Refining a nanobody against a Blastocystis prefoldin subunit

A glutamate on a helix of this Blastocystis prefoldin chaperone subunit stands out within the binding site, its negative charge lying close to small nonpolar and polar side chains. The binder is a 112-residue nanobody. All structures and effects on binding described here are computed predictions, not measurements.

Target sequence: MEEVKVSKAQIRKYEDLIENRIKATLAQEVEQLRELSSSVEQYEVLKTNIEVMKRDSKSSVSSLVNLGSEVYAQAKAQDRNHIFVNIGLGFFVEFTLDEALAFIEKKLAQLHADLVRKNEDVERVKQHYYSAIHALEQLKDTVA

Starting nanobody: EVQLVESGGGLVQAGGSLRLSCVASGITLEDQSLAWYRQPPGNERDWVATIRIDGEHYADSVKGRFTVSRDNAKNTLYLQMNSLEPEDTATYYCWDREILIWGQGTLVTVSS

Computed backbone of the complex, before any changes:
């Protein structure tokens, strides 16, 4: 049986696998982790804003809405004891501030769990990438 | 190399206190969003607390007992754990949200 030697074409194929498949998979997993992290931040900011609304004794909230080109309109909300929350799939539910906080706490717990699991996926793909790099370097030592 | 290194874990009696530290190297923690997570034996890792520029946030199970803080001069994140319960037994991890890096963990065991 003749021993098969590693060719420059086989090296290029392995390099292409690393660059076009493994590295792309890693980038995709990292982006998904970043999206989860961003979702966590958005809910944390929302929680803080609701907590401030509870502490403020005023009966209404005023804000500025950007109409474009540095032109703003004033908006005012008179009912501060209820807000509408997107509970998924575009369904909004009217909550008291305490109910909204409870919903957000559950959502954050879920998002934190998802973030941990996605981080494990990222680490797994990182290990595959570094193993592939190491294997490539050893393969280059056998090129005929 | 960017590293987060936790310390301060150990064995403590129920009702006791511990302070965990997370020291960063290769990155400045100032203004970063930082968190503590914990993994009880045989269970998934759970969120514990987060510190941001605009404040601190806590899981319901630790609210009122744990305090997260940072010392920018020492580049260190802290978790002060008071009124410890056996259910707080876990490996505690720090996490930097901005760079998506975890520490190696420090074990806390709370005995009854």
């Amino acid at each position: 049986m003749e021993e098969v030697k590693v060719s420059k074409a086989q090296i290029r194929k392995y390099e292409d696998l690393i660059e076009n498949r493994i590295k792309a998979t890693l980038a995709q997993e990292v982006e998904q982790l970043r999206e989860l992290s961003s979702s966590v931040e958005q809910y944390e900011v929302l929680k803080t804003n609701i907590e401030v609304m509870k502490r403020d004794s005023k009966s209404s909230v005023s804000s500025l809405v950007n109409l474009g080109s540095e032109v703003y309109a004033q908006a005012k909300a008179q009912d501060r004891n209820h807000i509408f929350v997107n509970i998924g799939l575009g369904f909004f539910v009217e909550f008291t501030l305490d109910e909204a906080l409870a919903f957000i706490e559950k959502k954050l717990a879920q998002l934190h769990a998802d973030l941990v699991r996605k981080n494990e996926d990222v680490e797994r793909v990182k290990q595959h990438y570094y193993s592939a790099i190491h294997a490539l370097e050893q393969l280059k030592d056998t090129v005929a | 190399e960017v590293q987060l290194v936790e310390s301060g874990g150990g064995l403590v009696q129920a009702g006791g206190s511990l302070r965990l530290s997370c020291v960063a190297s290769g990155i400045t923690l100032e203004d970063q969003s930082l968190a503590w997570y914990r993994q009880p034996p045989g269970n998934e890792r759970d969120w514990v607390a987060t510190i941001r520029i605009d404040g601190e946030h806590y899981a319901d199970s630790v609210k009122g007992r744990f305090t997260v803080s940072r010392d920018n001069a020492k580049n260190t994140l802290y978790l002060q754990m008071n009124s410890l319960e056996p259910e707080d037994t876990a490996t505690y991890y720090c996490w930097d949200r901005e760079i998506l890096i975890w520490g190696q963990g420090t074990l806390v065991t709370v005995s009854s």

Numbering runs sequentially along each chain, without an antibody scheme. The glutamate is target Glu44, which initially forms salt bridges with binder Arg52 and Arg97 and a hydrogen bond with binder Thr50. The nanobody's framework rests against target His112, Val116 and Asn119. Each design makes one replacement in the running best, beginning with the starting nanobody.

1. For this binder, Leu100Ala is predicted to hinder binding. Leu100, in CDR3, packs against target Leu33 and Arg34, whereas the alanine variant has no reliable placement on the target. A methyl group is probably too short to cover that patch.

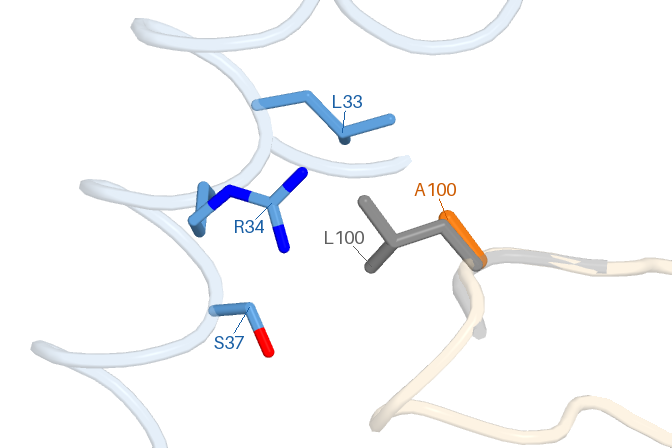
Leu100Ala overlaid on the earlier pose near target Leu33, Arg34 and Ser37, with the old side chain gray, the new one orange and target residues blue. Throughout, dashed lines are the polar contacts of just the one model drawn; only those that persist from model to model count as bonds in the text.

2. Were the binder to take on Arg52Tyr, the expected result would be a loss of binding. Arg52, in CDR2, both lies against target Glu44 and pairs with its charge. With tyrosine, the binding arrangement becomes uncertain, perhaps because a large, rigid ring fits poorly where a flexible chain lay.

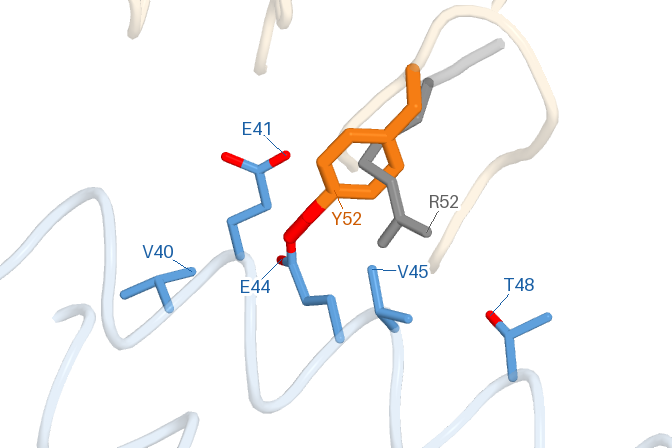
Arg52Tyr beside target Glu41, Glu44, Val45 and Thr48.

3. For the Leu100Glu variant, predicted affinity relative to the running best falls. Leucine's packing on target Leu33 and Arg34 gives way to an unsettled complex. Glutamate could in principle pair with Arg34, but its carboxylate is likely a poor neighbour for Leu33.

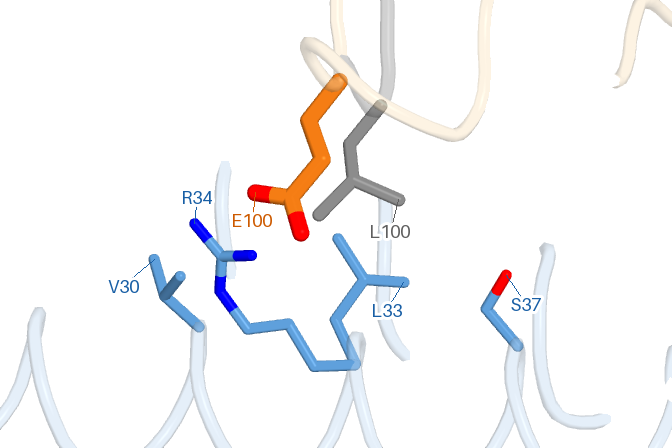
Leu100Glu beside target Val30, Leu33, Arg34 and Ser37.

4. After Leu29Phe, the binder likely binds as before. Neither side chain at this CDR1 position keeps in contact with the target, so the added ring apparently has nothing to engage. Leu29 stays.

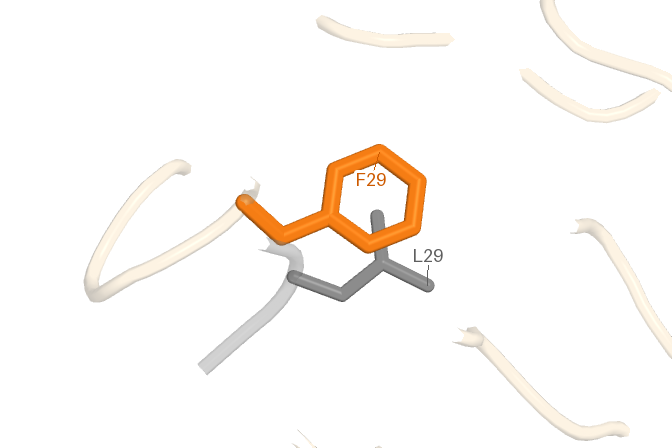
Leu29Phe, with no target residue near enough to be drawn.

5. When Arg52Trp is applied, contact with the target is expected to weaken. Arginine's salt bridge to target Glu44 is no longer possible, and no dependable complex emerges. Tryptophan is bulkier still than tyrosine, which reinforces the suspicion that room here is limited.

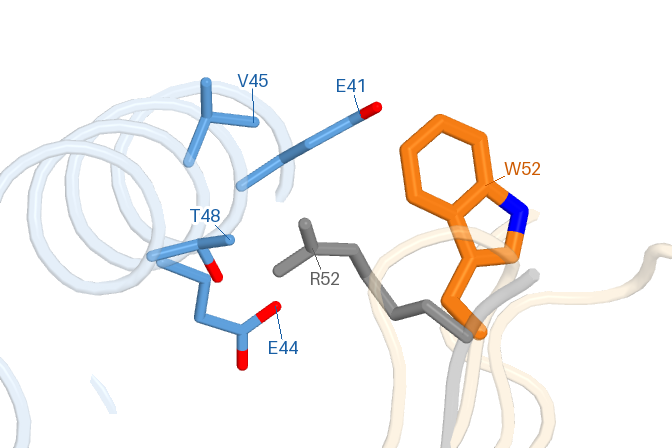
Arg52Trp overlaid on the earlier pose near target Glu41, Glu44, Val45 and Thr48.

6. It seems from the prediction that the Leu100Lys variant binds less strongly than the running best. Its placement is too uncertain to reveal new contacts. Lysine would bring a positive charge toward target Arg34 and cover Leu33 less well, and with both charges disfavored, the position appears to want a nonpolar side chain.

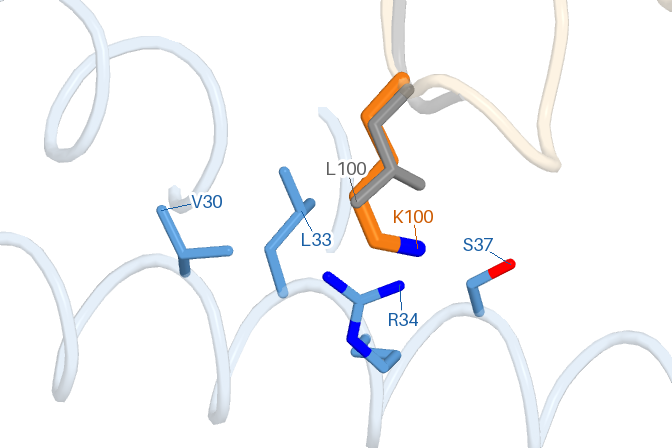
Lys100 from Leu100Lys overlaid on the earlier pose near target Val30, Leu33 and Arg34.

7. For this binder, Thr50Ser hinders binding in the calculation. Thr50, in CDR2, hydrogen-bonds to target Glu44. Serine keeps the hydroxyl, yet the variant finds no convincing fit, so threonine's methyl group may help to orient that hydroxyl or fill space beside it.

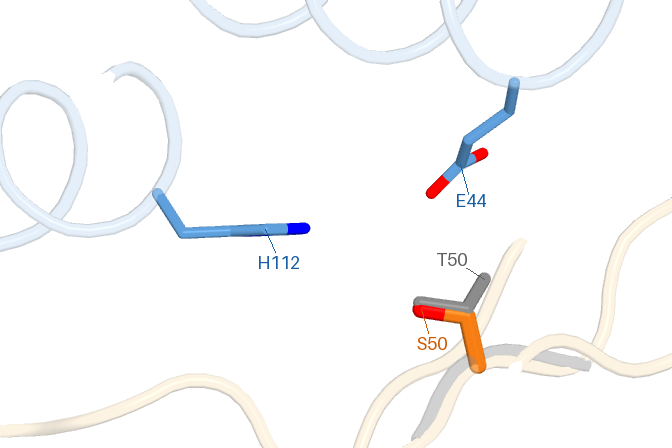
Thr50Ser overlaid on the earlier pose near target Glu44 and His112.

8. Were the binder to take on Asp54Gly, the predicted result would be an improvement in binding. This CDR2 position only grazes target Thr48 before and after, so the contacts do not explain the gain. Glycine may ease the loop's turn, or shedding a negative charge near an acidic helix may help. Asp54Gly is carried forward.

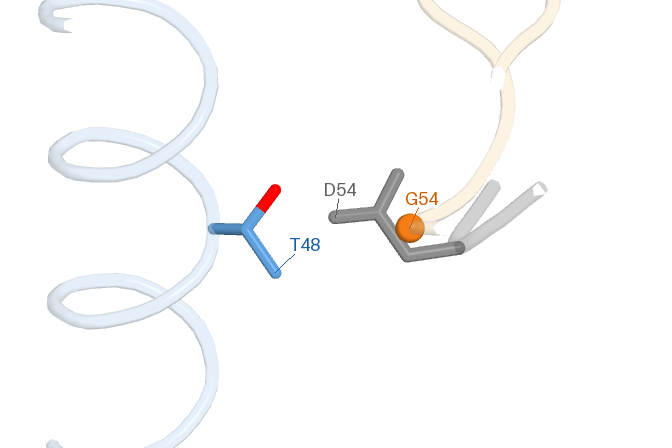
Asp54Gly beside target Thr48.

9. For the Leu100Ile variant, modelled affinity relative to the running best falls. Isoleucine matches leucine in size and nonpolar character, yet no trustworthy arrangement replaces the packing on target Leu33 and Arg34. It branches closer to the backbone, which suggests that shape matters here as well as hydrophobicity.

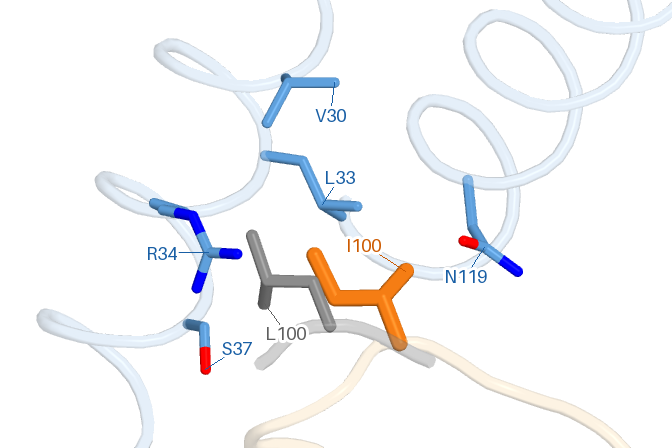
Leu100Ile near target Val30, Leu33, Arg34 and Asn119.

10. After Arg97Phe, the binder is predicted to bind much more tightly. Arg97, in CDR3, touches target Ser37 and forms a salt bridge with Glu44. Phenylalanine gives up that bridge but packs against Ser37, Val40 and Leu115, while its backbone hydrogen-bonds to Ser37. Binder Trp95 now reaches target Leu33, and binder Thr50 packs on Glu44 and regains its hydrogen bond there. Covering this largely nonpolar patch seems worth more than the ion pair. Arg97Phe joins Asp54Gly in the running best.

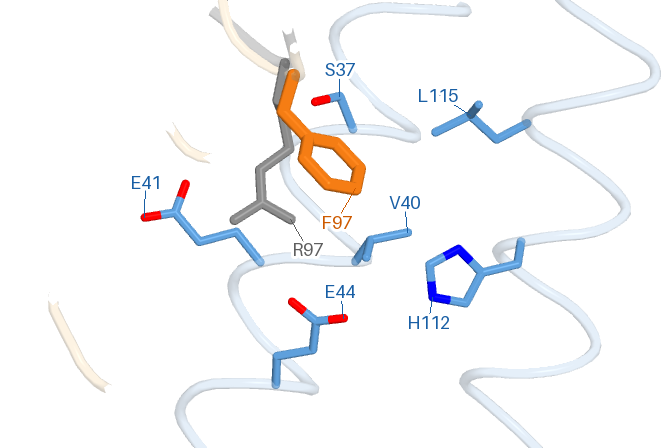
Arg97Phe among target Ser37, Val40, Glu44 and Leu115.

11. When Arg52Glu is applied, contact with the target is expected to weaken sharply. In the running best, Arg52 lies against target Glu41 and forms a salt bridge with Glu44. The variant cannot be placed with confidence, plausibly because the new carboxylate is repelled by both glutamates.

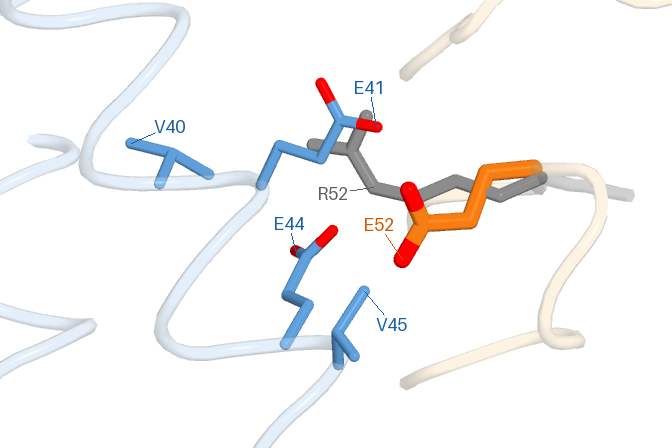
Arg52Glu overlaid on the earlier pose near target Val40, Glu41, Glu44 and Val45.

12. It seems from the prediction that the Arg52His variant binds more strongly than the running best. Histidine trades arginine's contact with target Glu41 and bridge to Glu44 for packing on Glu44, Val45 and Thr48, plus a hydrogen bond to Thr48. A salt bridge is therefore dispensable here. The compact polar ring may fit where tyrosine and tryptophan do not, although those were tried on the starting nanobody. Arg52His is kept alongside Asp54Gly/Arg97Phe.

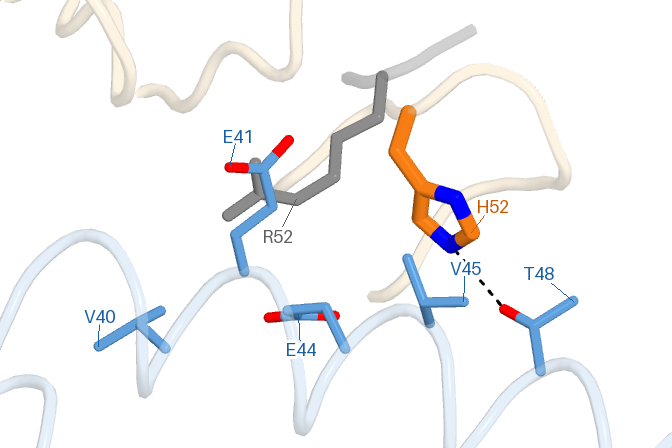
Arg52His beside target Glu41, Glu44, Val45 and Thr48.

13. For this binder, His57Asn is computed to hinder binding. In the running best, His57 of CDR2 hydrogen-bonds to target Glu44, Thr48 and Glu51 and packs on Glu44, Lys47 and Thr48. With asparagine, the nanobody shifts and this position meets target Lys5 instead. The salt bridge from the binder's own Glu44 to target Arg117 disappears, as does the packing of binder Trp95 on Asn119 and Phe97 on Leu115. His57 thus appears to help hold the whole binder in register.

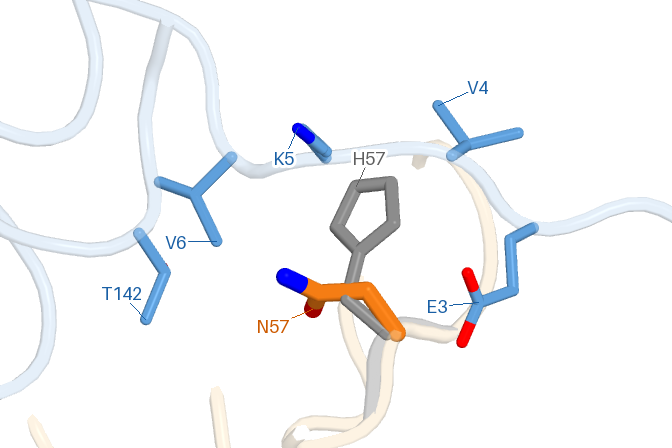
His57Asn, with the old binder overlaid on the new pose, near target Glu3, Val4, Lys5 and Val6.

14. Were the binder to take on Phe97Asn, the modelled result would be a loss of binding. Asparagine adds hydrogen bonding to target Ser37 but gives up the packing on Val40 and Leu115. Binder Trp95 also loses touch with target Leu33 and Asn119, and binder Glu98 comes close to the like charge of target Glu41. Extra hydrogen bonds apparently cannot make up for lost nonpolar coverage.

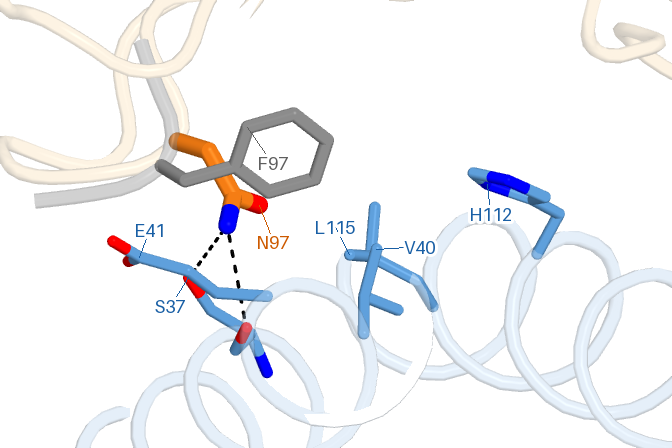
Phe97Asn among target Ser37, Val40, Glu41 and Leu115.

15. For the His57Tyr variant, predicted affinity relative to the running best falls steeply. Histidine's network with target Glu44, Lys47, Thr48 and Glu51 gives way to a complex with no well-defined geometry. As neither a smaller amide nor a larger phenol stands in for it, imidazole's size and nitrogen placement probably both matter.

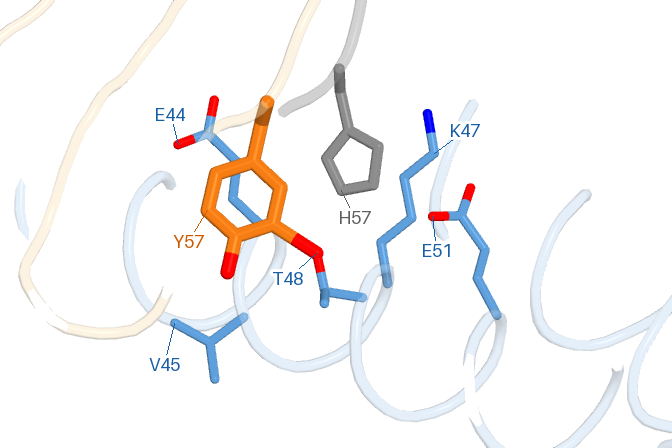
His57Tyr beside target Glu44, Lys47, Thr48 and Glu51.

The best design overall is design 12, Arg52His/Asp54Gly/Arg97Phe. It is predicted to bind far better than the starting nanobody, and its modelled interface is moderately confident.

Final sequence: EVQLVESGGGLVQAGGSLRLSCVASGITLEDQSLAWYRQPPGNERDWVATIHIGGEHYADSVKGRFTVSRDNAKNTLYLQMNSLEPEDTATYYCWDFEILIWGQGTLVTVSS

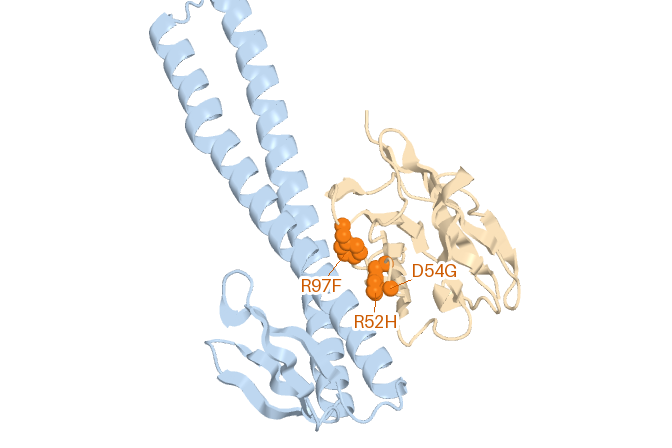
The whole final complex, with the target pale blue, the binder pale orange and the side chains that differ from the start as orange spheres.

Against this target, the predictions favor nonpolar packing from CDR3: an aromatic ring at binder position 97 to cover target Ser37, Val40 and Leu115, and leucine at 100 against Leu33 and Arg34, with binder Trp95 packing alongside. Around target Glu44 and Thr48, they favor compact hydrogen-bonding side chains from CDR2, namely Thr50, His52 and His57, with glycine nearby at 54. Binder Tyr37, Arg45, Trp47 and Trp102 cover the target helix from His112 to Asn119, and binder Glu44 pairs with target Arg117, though none of these residues, nor Trp95, is varied here.

The predictions argue against large aromatics or a negative charge at 52, against arginine or asparagine in place of Phe97, and against shortening, charging or rebranching Leu100. They also disfavor serine at 50 and asparagine or tyrosine at 57. Acidic as this site is, they prefer well-fitted packing and hydrogen bonds to either of the starting salt bridges with target Glu44.